# Substitutions in a nanobody against a Paenibacillus MBL fold hydrolase

The surface covered by this nanobody, on an MBL fold hydrolase from Paenibacillus, is formed by loops and neighbouring stretches of helix and strand. All structures and binding effects described here were computed, and none was measured experimentally.

Target sequence: MTYYRIQCLKTASHTAPEPVFLFMKGFNRTRDVNCYFWLIQGEGKTILVDTGMGGSYPNQLKESAKGSEAGFPVGPGEDTLSQLENHGLKPEQIDIVILTHLHYDHIANIPLFTHAEIVVNKEGWEAARHPIHKVFDQFPHDVLDYMVENMQSKLRLVGKEEEVAPGIRVIWTGGHTACSQAVQIATDIGRVVLTGDVAYLYDNLEEDHPIGYGVNVYESVEALRRLKAAGDVLLPGHDKEIMTRYPEGKIN

Starting nanobody sequence: QLQLVESGGGLVQPGGSLRLSCEASGFNFGFSLMGWYRQAPGKQRELVAFINWQGFPVYADSVKGRFTISRDNAKNTVYLQMNSLRPEDTAIYYCATIPLDPWSFRGNYWYWGKGTPVTVSS

In silico complex, binder last:
């Protein structure tokens, strides 16, 4: 049987108005959230979902990193390299990196993984690289250019639903971005779905309430329905409650 | 540099009307949440109305049916039409935006204009 272990890894925190997370709701409140990436181990493979933040960036990316981390403080010893080291890993041991989408807080440390297969939604990659209007341009183009210049042969551009390793599937969601996808993982506690940012908080899942910061609310609503059918355990992209429900981020 | 410039405030009698305008610059207005908050003396700043980039509005219960928010993306401007004004509407009215550009988050929750005073008095 194909079973994976899943470890949630916190790298940064963020505080924003509640309407960012909950569509048109909570205009007098803020929420504190975490930025995560995920370590998945099993079947002789070590897989990441997203890349975390913090640490040492290539020179061409250092100015972007400084600006972004002012709003997304990286916790002490919680940068990507430290998190991997705390779990006995070096970046070259990562076989596959699955990107849920191409926002900075998810791809910031992609330069550590030039040896890994990098899984990205095909249509979403093109849309992020070549936005039809600057209004839809939400992506860190210096990081995307780095990926093209240094990692092109490692990009695996996937369709809307595809198995990327035995027992691991990507499911395109849209909603948050055109490149947004969830990751379904076979585990001993059932099918675990990492929603990415189509659900920021448990509130989005449990109250059936779409995210506020997204390009298509109709896609977000449909994604919530589809992901609830696709998984036995759903894990939102940014909720601090993950660490309460799963002490030390150990999902199973 | 992000700027929000309010206009249209003033003194008005109860039952009267005012239209507030807010001209915005220095950010992606076409993909932003825009709105109005107000602060009466000795009170916390409170939501009046907010509108997303697609024109979907929300209103505080105290103004629903009397105030209308709208936006003109071609002019980077948000409006608040205030009808049937009451003395309790007296406050400083602040234009606000929630930035959607991840690079704009610098530990700030909101970006605010300087405010425009509205006084409803007999």
């Amino acid at each position: 049987m194909t079973y994976y272990r899943i470890q949630c890894l916190k790298t940064a925190s963020h505080t924003a108005p509640e309407p960012v997370f909950l569509f048109m709701k909570g205009f007098n409140r803020t929420r504190d959230v975490n930025c995560y990436f995920w370590l998945i181990q099993g079947e002789g493979k070590t897989i990441l979902v997203d890349t975390g933040m913090g640490g040492s960036y290539p020179n061409q990316l250092k100015e972007s990193a400084k600006g972004s981390e002012a709003g997304f403080p990286v916790g002490p010893g919680e940068d990507t390299l430290s998190q991997l080291e705390n779990h006995g890993l070096k970046p070259e041991q990562i076989d596959i990196v699955i990107l849920t989408h191409l926002h900075y807080d998810h791809i910031a440390n992609i330069p550590l993984f030039t040896h890994a297969e990098i899984v990205v939604n095909k249509e979403g990659w093109e849309a992020a690289r070549h936005p039809i209007h600057k209004v839809f341009d939400q992506f860190p183009h210096d990081v995307l250019d780095y990926m093209v210049e240094n990692m092109q042969s490692k990009l695996r551009l996937v369709g809307k639903e595809e198995e990327v390793a035995p027992g691991i599937r990507v499911i395109w969601t849209g909603g948050h971005t055109a490149c947004s996808q969830a990751v379904q993982i076979a585990t001993d506690i059932g099918r675990v779905v990492l929603t990415g940012d189509v659900a920021y908080l448990y509130d989005n899942l449990e109250e059936d309430h779409p995210i506020g910061y997204g390009v298509n609310v109709y896609e977000s609503v449909e994604a919530l329905r589809r992901l609830k059918a696709a998984g036995d355990v759903l894990l939102p992209g940014h909720d601090k409650e993950i660490m309460t429900r799963y002490p030390e981020g150990k999902i199973n | 540099q992000l700027q929000l410039v309010e206009s249209g405030g003033g003194l008005v009698q109860p039952g009267g009307s005012l239209r507030l305008s807010c001209e915005a610059s220095g950010f992606n207005f076409g993909f932003s949440l825009m709105g109005w908050y107000r602060q009466a003396p000795g009170k916390q700043r409170e939501l009046v109305a907010f509108i997303n980039w697609q024109g979907f509005p929300v209103y505080a219960d105290s103004v629903k049916g009397r105030f209308t928010i709208s936006r003109d993306n071609a002019k980077n401007t948000v409006y608040l039409q205030m009808n049937s004004l009451r003395p309790e509407d007296t406050a400083i009215y602040y234009c606000a935006t929630i930035p959607l550009d991840p690079w704009s988050f610098r530990g700030n929750y909101w970006y605010w204009g300087k405010g425009t005073p509205v006084t409803v008095s007999s």

Numbering is sequential along each chain and follows no antibody scheme. Residues belong to the binder unless identified as the target's.

In the starting model, Y37, L47, F50 and V58 gathered around target F27, while F31 in CDR1 lay against target V135, Q138 and V215. CDR3 contacts included target H14 to P17, F72 and Y213. Each trial modified the template, meaning the best design up to that point, and was compared with it.

## 1. F31Y, L100S and F105D

The F31Y/L100S/F105D form was predicted to perform far worse than the template. Y31 gained a hydrogen bond to the backbone of target F136. However, S100 kept only the backbone hydrogen bond to target Y213, without leucine's packing, and D105 lost phenylalanine's contacts with target H14 and F72. Lost hydrophobic contact probably outweighed the gain, although no substitution could be blamed individually.

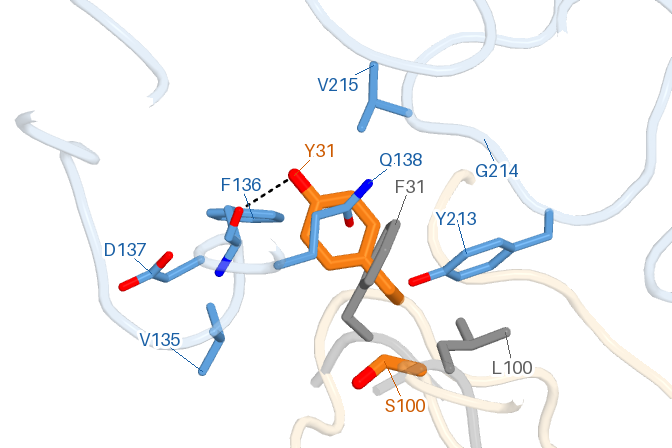
F31Y and L100S near target F136, Q138 and Y213, with old side chains in gray, new ones in orange and target residues in blue. Throughout, dashed lines are the polar contacts of just the one model drawn; the text follows the consensus of the predictions, so the two can differ.

## 2. L100K

L100K underperformed the template by a wide margin in the prediction. Leucine had rested against target Y213, whereas the lysine variant could not be placed reliably. A charged side chain may be a poor replacement beside this aromatic ring.

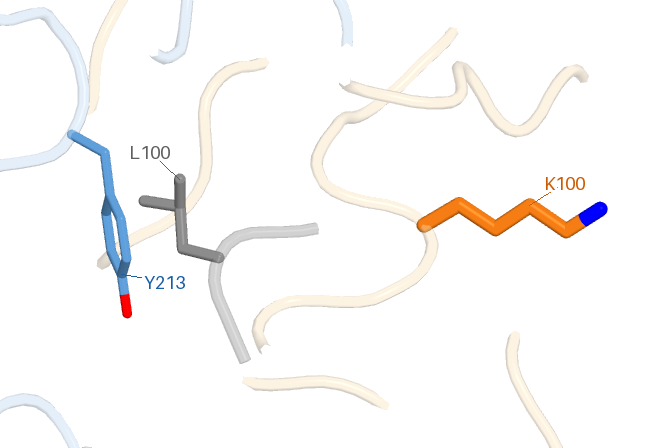
L100K beside target Y213, with the variant superimposed on the template's pose.

## 3. F31M

Predicted affinity following F31M was roughly maintained, and the template was kept. Methionine retained target V135 and exchanged target Q138 and V215 for F136, while F105 left target H14. A flexible hydrophobic side chain could apparently stand in for the ring.

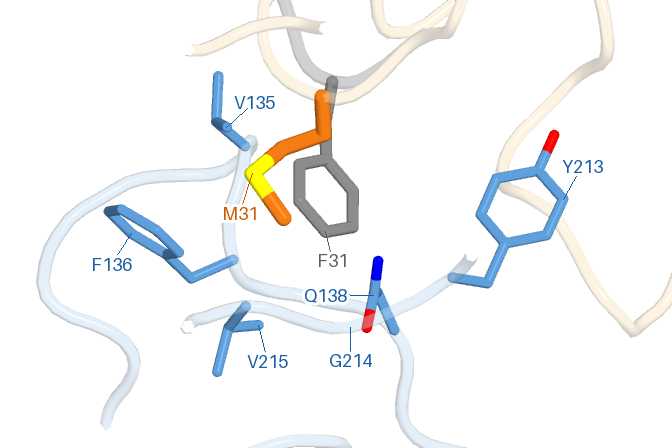
F31M among target V135, F136, Q138 and V215.

## 4. S104L

The modelled interaction of the S104L variant gained strength, making it the new template. Neither serine nor leucine at this CDR3 position touched the target consistently, and F105 lost its contact with target H14. The contacts did not explain the gain.

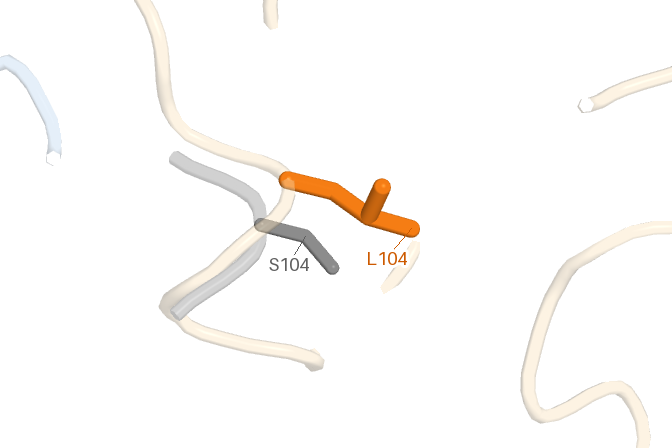
S104L, with no target residue near enough to be drawn.

## 5. P102L

The binder bearing P102L was expected to bind less well than the template. Proline in CDR3 had only grazed target Y213, whereas leucine packed against target F72 and Y213. Proline restricts the backbone, so losing that restraint may have cost this loop arrangement more than the added packing returned.

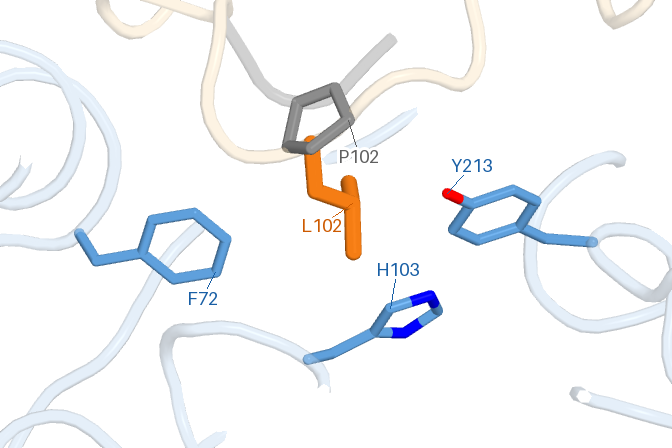
P102L near target F72, H103 and Y213.

## 6. L100D

In the presence of L100D, computed binding appeared greatly diminished. Leucine had supplied packing and a backbone hydrogen bond to target Y213, but no dependable binding geometry emerged with aspartate. Since both charges fared badly here, the position probably favored hydrophobic character.

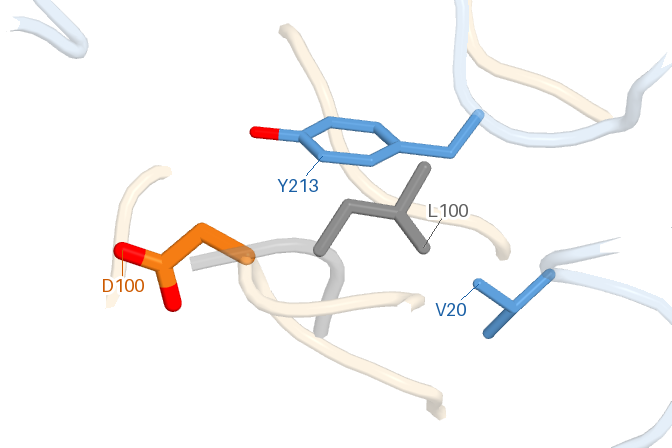
L100D near target V20 and Y213, with the variant overlaid on the template's pose.

## 7. W53T

The W53T form was predicted to perform much worse than the template. The CDR2 tryptophan had merely brushed target G214, and threonine made no lasting contact. N28 also lost its hydrogen bond to the backbone of target V135. The large ring may have supported neighbouring binder loops, since its direct contact seemed too small to explain the drop.

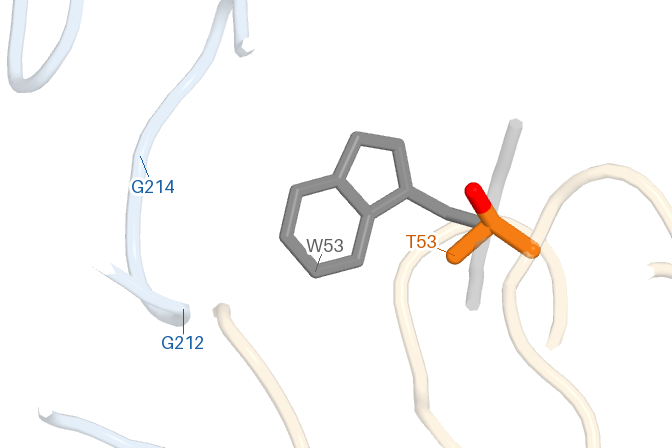
W53T near target G212 and G214.

## 8. Q54W

Q54W fell far short of the template in predicted binding. Glutamine in CDR2 had lightly touched target V215 and V217, and tryptophan settled against the latter. That contact did not account for the loss, though a bulky ring may be less suitable here than a polar side chain.

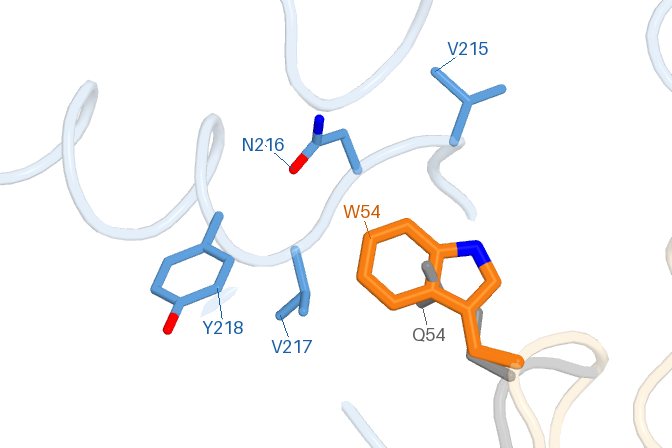
Q54W beside target V215, N216, V217 and Y218.

## 9. L33Y, I98T and Y109L

Predicted affinity following L33Y, I98T and Y109L decreased sharply. In the template, L33 in CDR1 and I98 in CDR3 both met target F27, I98 also met target P17, and Y109 covered target T15 to P17. The variant's placement was uncertain. Changing size and polarity together may have spoiled the fit to this largely nonpolar patch, but individual effects were unresolved.

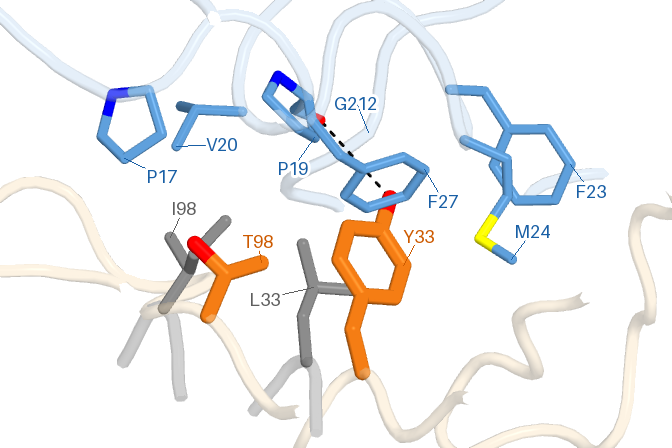
L33Y and I98T near target P17, P19, M24 and F27.

## 10. V58Y, R106I and W110N

The modelled interaction of the V58Y/R106I/W110N variant lost strength against the template. Y58 in CDR2 kept target F27 but lost target M24, and I106 in CDR3 touched target A70 as arginine had. N110 gave up tryptophan's packing on target P17 and T30, while neighbouring Y109 shifted its contacts. Reduced packing plausibly contributed, despite gains elsewhere such as L33 reaching target P19.

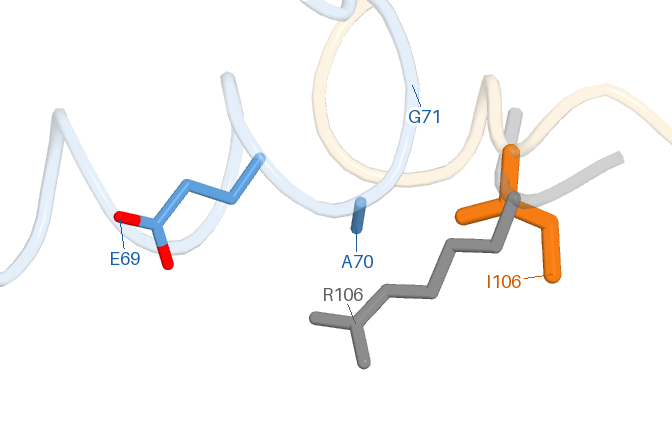
R106I beside target E69, A70 and G71.

## 11. F50R

The binder bearing F50R was expected to hold the target far more weakly than the template. F50 in CDR2 had packed against target F27, and the arginine variant yielded no trustworthy pose. Charge probably disrupted the hydrophobic cluster receiving that ring.

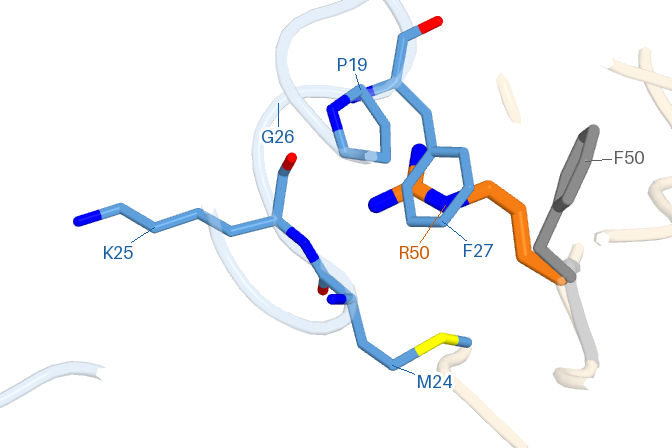
F50R near target M24 and F27, with the variant superimposed on the template's pose.

## 12. W110Y

With W110Y, computed binding appeared diminished. Tyrosine kept target P17, lost target T30, and added packing on target F27 and a hydrogen bond to its backbone. The broader tryptophan ring may have fitted this surface better, even without that bond.

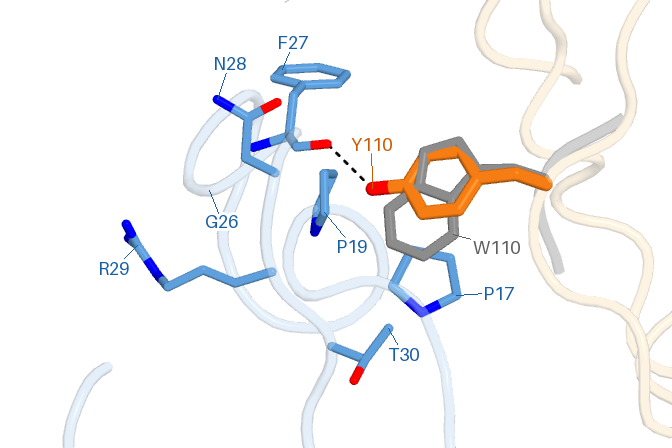
W110Y near target P17, F27 and T30.

## 13. F29S

The F29S form was predicted to perform better than the template and replaced it, carrying S104L forward. Neither residue at this CDR1 position made persistent target contact. Elsewhere, D101 gained packing and a hydrogen bond with target Y213, while N28 lost its bond to target V135. The benefit was therefore probably indirect, perhaps arising from loop repositioning.

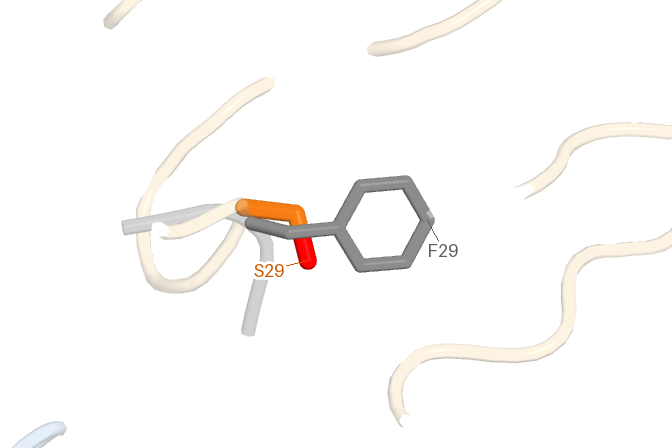
F29S, with no target residue within drawing range.

## 14. F31M, W103N and W110Y

Together, F31M, W103N and W110Y greatly underperformed the template in the prediction. M31 lost target V135 and Q138, N103 in CDR3 lost target Y104, and Y110 traded packing on target P17 and T30 for a hydrogen bond to the backbone of target F27. D101 also disengaged from target Y213. In earlier templates F31M alone had been neutral and W110Y unfavorable, but the contribution of W103N was not isolated.

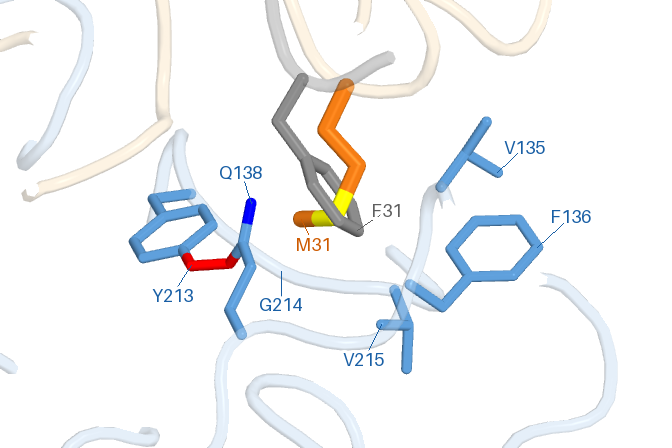
F31M near target V135, Q138, Y213 and V215.

## 15. P102L, W103F and R106P

Predicted affinity following P102L, W103F and R106P increased, and all three were carried forward. Whereas W103 had touched target Y104, F103 nestled among target H14, A16, V20, F21, F72 and Y200, with a backbone hydrogen bond to target H14. Position 106 moved from target A70 to target G71 and F72, while L102 relinquished proline's contacts with target F72 and Y213. D101 switched its hydrogen bond to target Q138, and G30 formed one with the backbone of target V135.

CDR3 had apparently rearranged to seat the smaller ring in a hydrophobic pocket. This might explain why P102L, unfavorable alone, was tolerated here, but the gain could be credited only to the set.

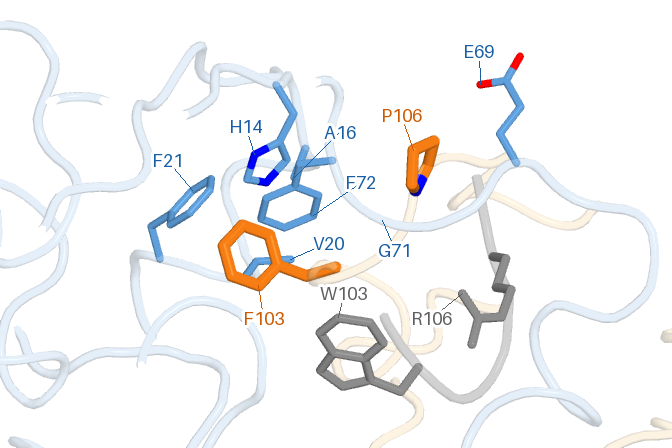
W103F and R106P near target H14, V20, F21, G71 and F72, with the previous binder overlaid on the new pose.

## The final design and the target's preferences

The best design overall combined F29S, P102L, W103F, S104L and R106P. It was predicted to bind far better than the starting nanobody, with a confidently modelled interface.

Final sequence: QLQLVESGGGLVQPGGSLRLSCEASGFNSGFSLMGWYRQAPGKQRELVAFINWQGFPVYADSVKGRFTISRDNAKNTVYLQMNSLRPEDTAIYYCATIPLDLFLFPGNYWYWGKGTPVTVSS

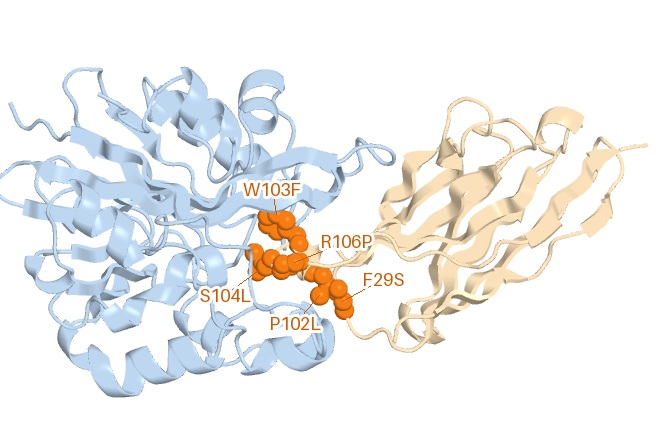
The final complex, with the target in pale blue, the binder in pale orange and side chains differing from the start as orange spheres.

The predictions favor a hydrophobic cradle for target F27, built from L33, Y37, L47, F50, V58 and I98, with Y109 and W110 covering target P17. They also favor leucine at 100 against target Y213, and phenylalanine or methionine at 31. In the final CDR3 arrangement, F103 occupies the pocket around target V20, F21 and Y200, L104 and P106 meet target F72, and D101 supplies a polar link to target Q138. Away from direct contact, serine is preferred to phenylalanine at 29.

The predictions argue against charge at 100, arginine at 50, smaller replacements for W53 or W110, and tryptophan at 54. Added contact at a single residue did not reliably improve predicted binding, so substitutions are best judged in the context of the whole loop.